Engineer: The target is a bacterial Pleckstrin homology domain-containing protein from Actinomycetes. Its site spans strands and loops, mixing hydrophobic side chains with arginines.

Target sequence: MALAETTPAALVIRLEGLRRTFGRRRPLTIPWANVQQVYADERVARAYPGARWGVATHFPGVITLGSFRRAGRRTFWDVRDPARAIVVELSGEKYDRLVLEVADPARTLAAIEGARR

Starting 79-residue minibinder: EEELKQAVREFFDLAESAENQLPYIDEVKAEFEALFEKIKELVKDNPQYAENFESVYDFYLAQLKIFEEYKKEYEAANQ

How do they meet?

Analyst: Every structure and outcome here comes from computation, not measurement. Binder helix 1 lies against target F59, V62 and I63 and reaches R80. Helix 3 runs from the target's H58, T57 and R52 toward its R20 loop.

Engineer: What does I66E/E73A do in helix 3?

Analyst: The mutant ranks about level with the start. Binder E66 rests against target R20 as isoleucine did, while A73 and neighboring E69 lose their salt bridges to it. Neither swap is kept.

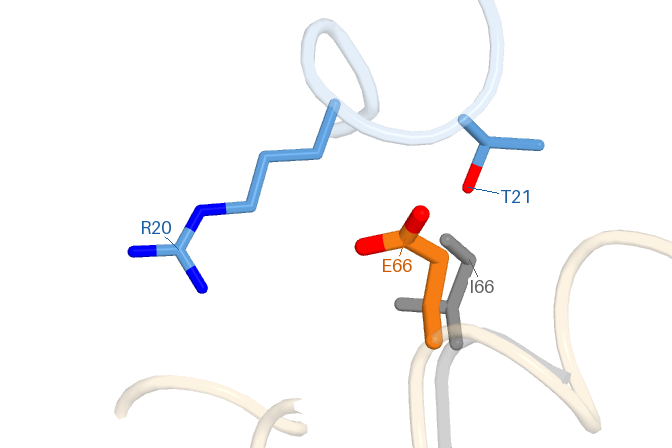
I66E beside target R20 and T21, with the old side chain gray, the new one orange and target residues blue. Throughout, dashed lines are the polar contacts of just the one model drawn; the text follows the consensus of the predictions, so the two can differ.

Engineer: And F12M, in helix 1?

Analyst: Predicted affinity holds steady, so F12 stays. Methionine keeps the ring's contact with target I63, loses T57 and adds a backbone hydrogen bond to R80. Another large hydrophobic residue seems acceptable here.

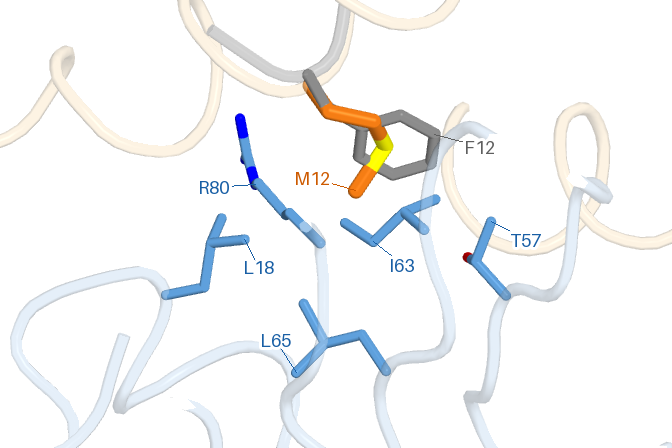
F12M among target T57, I63 and R80.

Engineer: What about E69G, in helix 3?

Analyst: The ranking hardly moves, and E69 remains. Glycine gives up the salt bridge to target R20, while binder I66 picks up target T21. That bridge looks dispensable.

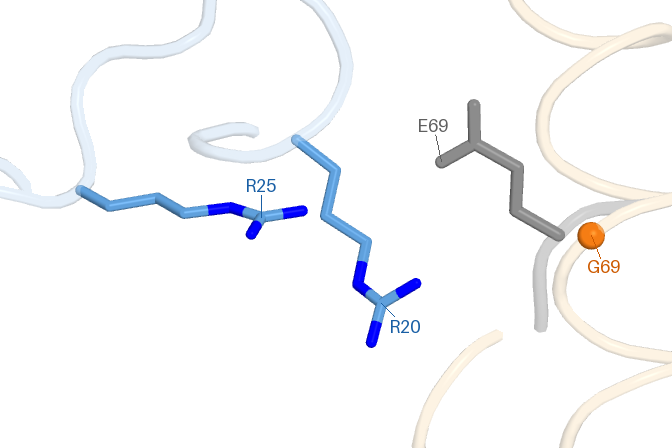
E69G near target R20 and R25.

Engineer: How does E16Y fare in binder helix 1?

Analyst: It ranks higher and becomes the running best. Glutamate touched target G17 and L18 and formed a salt bridge with R80. Tyrosine lies against L18 and R80 and hydrogen-bonds to target D78. Its ring plausibly offers more packing surface, while its hydroxyl suits an acid that glutamate would repel. Binder F12, E19 and F59 also gain contacts.

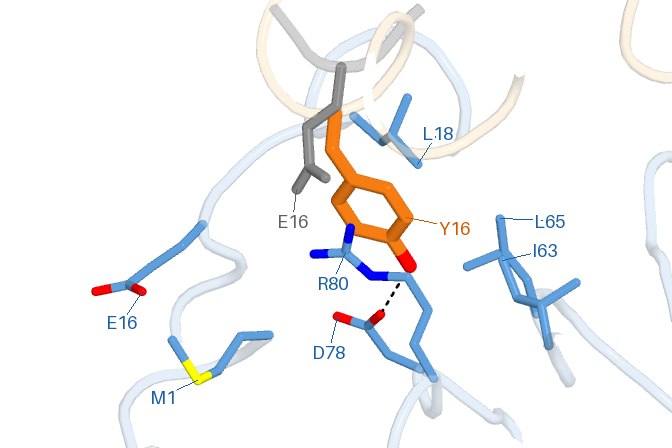
E16Y with target L18, D78 and R80.

Engineer: From there, what about Y16E/Q63H, across helices 1 and 3?

Analyst: Predicted affinity falls, so both are dropped. Binder H63 hydrogen-bonds to target T21 just as glutamine did. Position 16 regains the salt bridge to target R80 but loses its bond to D78. Undoing the tyrosine is the likely cost, though histidine's share isn't isolated.

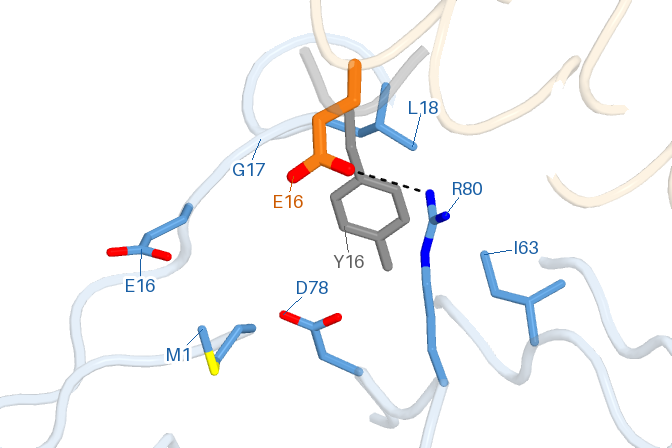
Y16E facing target L18, D78 and R80.

Engineer: What happens with Q21N, in helix 1?

Analyst: It ranks about the same and isn't kept. Neither amide has a lasting contact with the target.

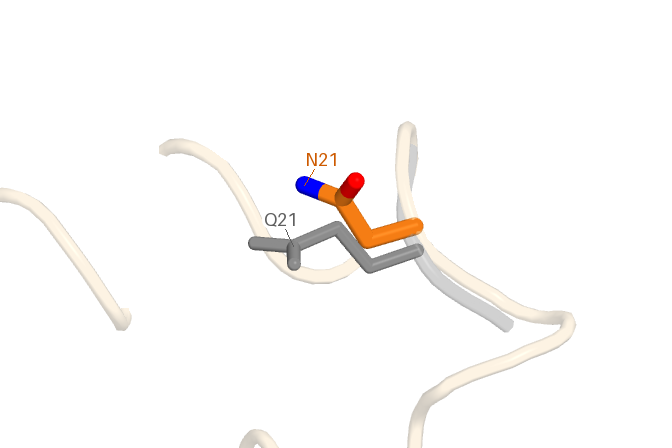
Q21N, with no target residue close enough to draw.

Engineer: And R9Q/S55V, in helices 1 and 3?

Analyst: That mutant ranks far worse and is discarded. Binder R9 hydrogen-bonded to the target's G61 backbone and leaned on V62, whereas glutamine only grazes V62. At binder position 55, valine still touches target R52 and T57, but the backbone hydrogen bond to T57 disappears. These bonds may hold the helices in register, though either swap could be responsible.

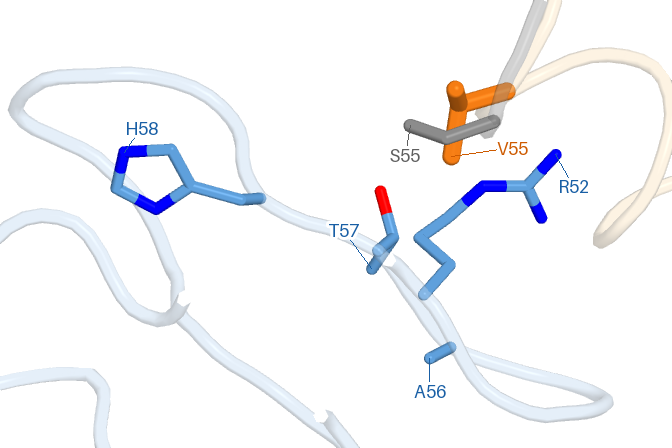
S55V beside target R52, T57 and H58.

Engineer: What does F59S do in binder helix 3?

Analyst: It is predicted to destabilize the complex, so phenylalanine stays. The ring covered target L18 and V55, and serine instead hydrogen-bonds to T57. A small polar group apparently cannot replace that hydrophobic packing.

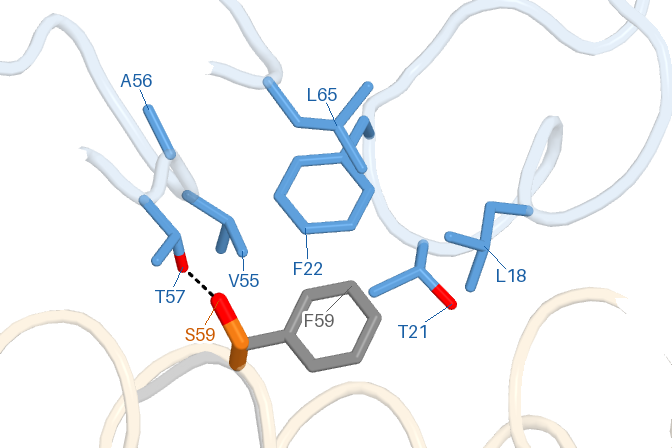
Binder F59S among target L18, V55 and T57.

Engineer: How about Q63M, a turn along that helix?

Analyst: Predicted affinity rises, and M63 joins Y16 in the running best. Glutamine's hydrogen bond to target T21 gives way to packing against L18. Burying leucine under a flexible, nonpolar side chain probably gains more than a bond that water could also supply.

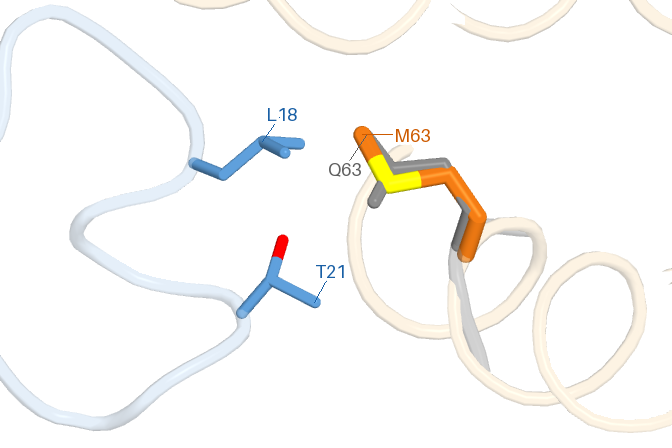
Q63M next to target L18 and T21.

Engineer: And E19P/M63Q, in helices 1 and 3?

Analyst: The pair ranks lower and is set aside. In the running best, binder E19 bonds to the backbone of target L18 and R19 and forms a salt bridge with R19. Proline retains only the contact with target G17 and may strain the helix. Binder Q63 returns from target L18 to T21, undoing the earlier gain, so proline's own cost is uncertain.

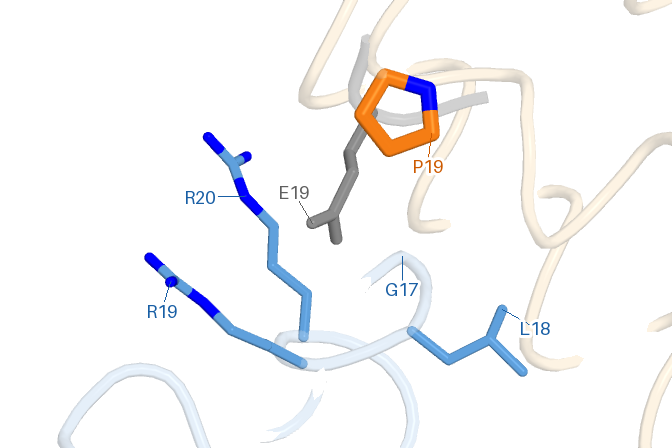
E19P by target G17, L18 and R19.

Engineer: What comes of E69Q/E73I, in helix 3?

Analyst: Little changes in the ranking, and neither is adopted. Both salt bridges to target R20 vanish, with binder Q69 just brushing it and I73 resting against it. Charge pairing there seems to add little.

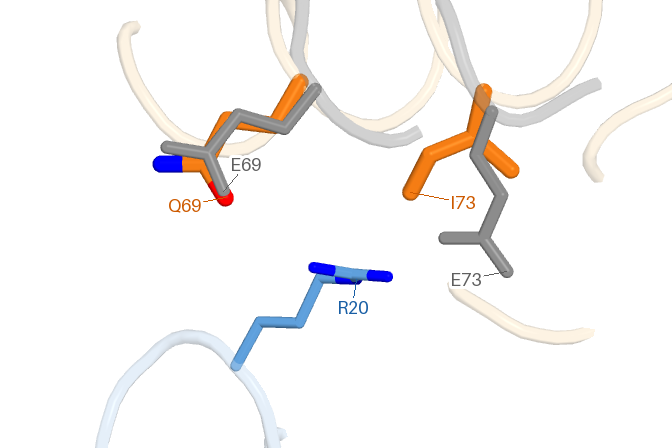
E69Q and E73I around target R20.

Engineer: How does Q21N fare with M63 present?

Analyst: Again it is expected to neither help nor hurt, so Q21 stays. The position still makes no stable target contact, although binder E19 gains a bond to the target's G17 backbone.

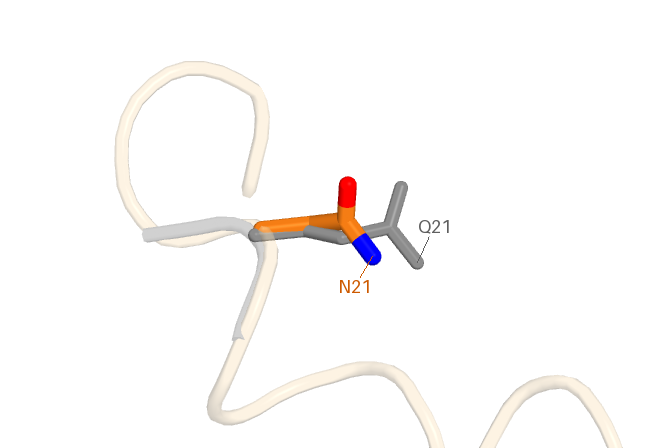
Q21N, with no target residue within drawing range.

Engineer: What about V8W/D58Y, in helices 1 and 3?

Analyst: Together they are expected to hurt, and the running best stands. Tryptophan touches target F59 and V62 as valine did, while tyrosine forfeits aspartate's salt bridge to target R52. Binder V56 loses target F59, and binder S55 trades its backbone bond to target T57 for a side-chain one. Crowding, the lost charge or both could explain it.

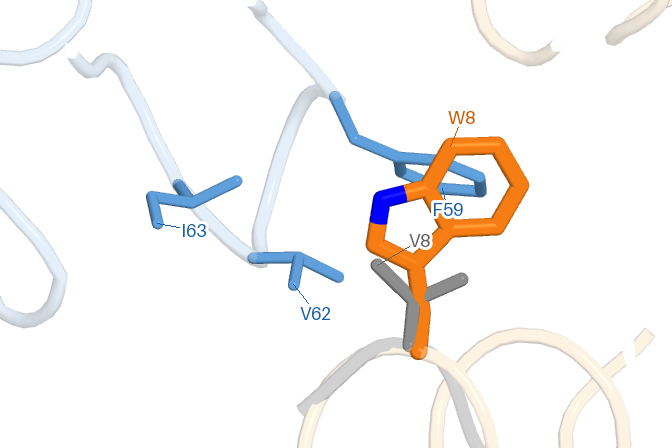
V8W against target F59, V62 and I63.

Engineer: And E1D/I66L, at the N-terminus and in helix 3?

Analyst: This mutant ranks better, and both swaps enter the running best. Binder position 1 has no persistent target contact either way. Position 66 shifts from target R20 and T21 to L18, and binder S55 gains hydrogen bonds to target T57 and H58, though helix 1 sheds some contacts. Leucine meeting leucine is a plausible cause, but neither swap is tested alone.

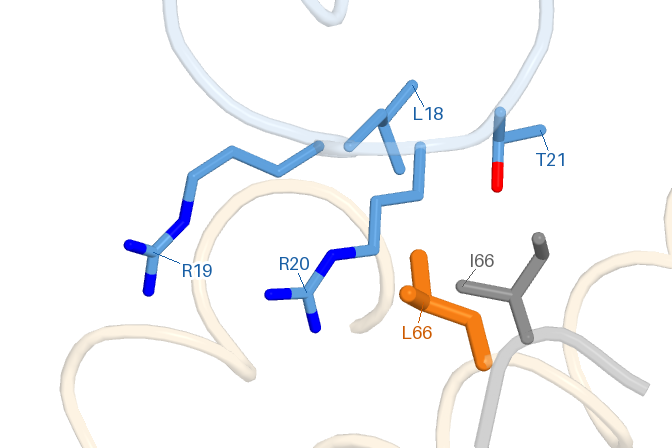
I66L near target L18, R20 and T21.

Engineer: What does A18V/A30K do, in helices 1 and 2?

Analyst: Predicted affinity is essentially unchanged, so both alanines remain. Neither position engages the target before or after. Elsewhere, binder E19 gains hydrogen bonds while S55 loses some.

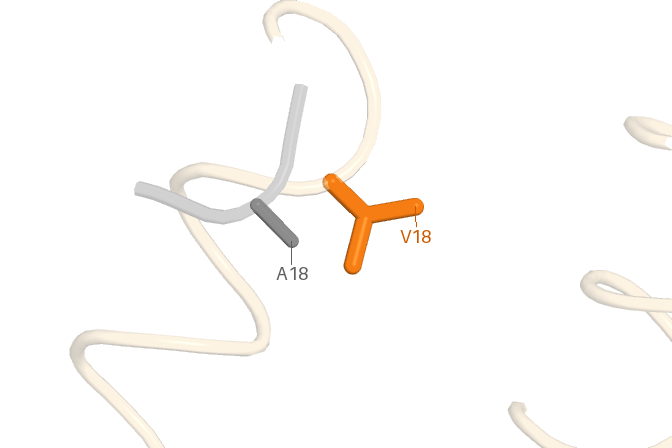
A18V, with no target residue near enough to show.

Engineer: And A30K by itself?

Analyst: It also ranks level and is left out. Lysine, like alanine, finds no steady partner on the target. Binder E69 loses its bridge to target R20 at no evident cost.

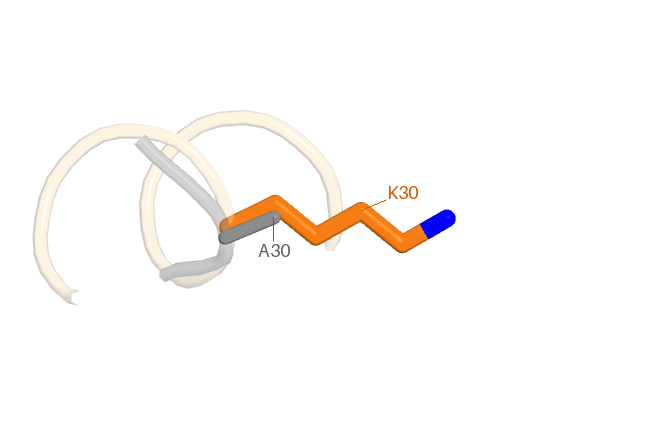
A30K, with no target residue close enough to appear.

Engineer: How does F12D/E54G fare, in helices 1 and 3?

Analyst: Predicted affinity falls sharply, and neither is kept. Aspartate still touches target I63 and pairs with R80, but loses the ring's contact with T57. Binder Y16 also loses its bond to target D78, and binder F59 leaves target L18. Position 54 only skims target R52 either way. Putting a charge in a hydrophobic spot probably hurts, though glycine could also weaken helix 3.

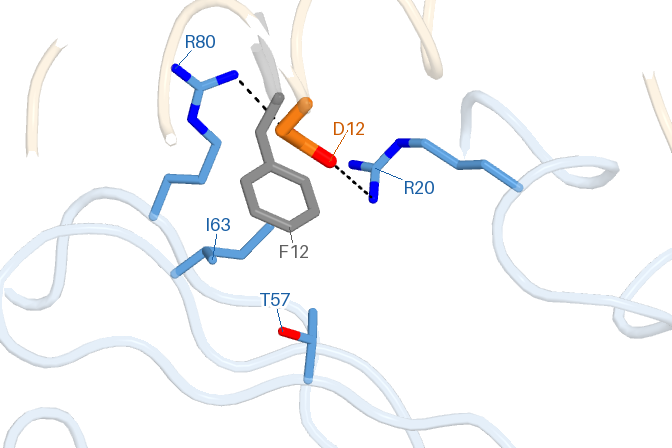
F12D among target T57, I63 and R80.

Engineer: Which design ranks highest overall?

Analyst: The one carrying E1D/E16Y/Q63M/I66L. It ranks far better than the start, with a confidently predicted interface.

Its sequence: DEELKQAVREFFDLAYSAENQLPYIDEVKAEFEALFEKIKELVKDNPQYAENFESVYDFYLAMLKLFEEYKKEYEAANQ

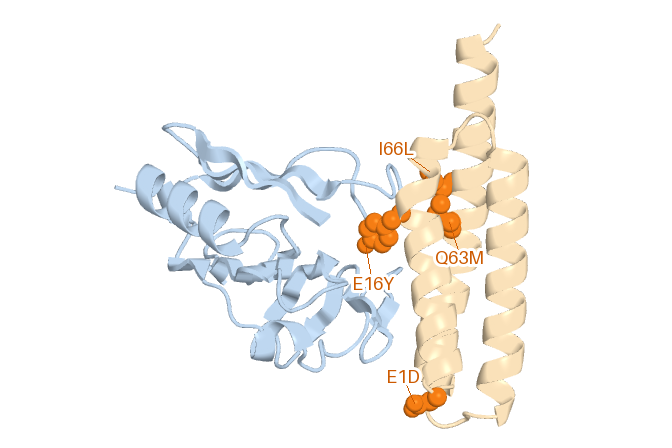
The final complex, with the target pale blue, the binder pale orange and side chains that differ from the start as orange spheres.

Engineer: What does this target want from a binder?

Analyst: The predictions favor hydrophobic cover around target L18, supplied by binder F59, M63 and probably L66, with Y16 adding both a ring and a hydrogen bond to target D78. They favor a large nonpolar residue at binder position 12, against target I63. Paired swaps suggest, less directly, keeping the binder's compact V8, its backbone-bonding R9 and S55, and its acidic E19 and D58, which face target R19 and R52 respectively.

They disfavor replacing the binder's interface aromatics with small polar or acidic residues, and they counsel caution with added bulk at positions 8 and 55 or proline at 19. Salt bridges to target R20 appear optional, and the swaps at binder positions 18, 21 and 30 offer no predicted gain.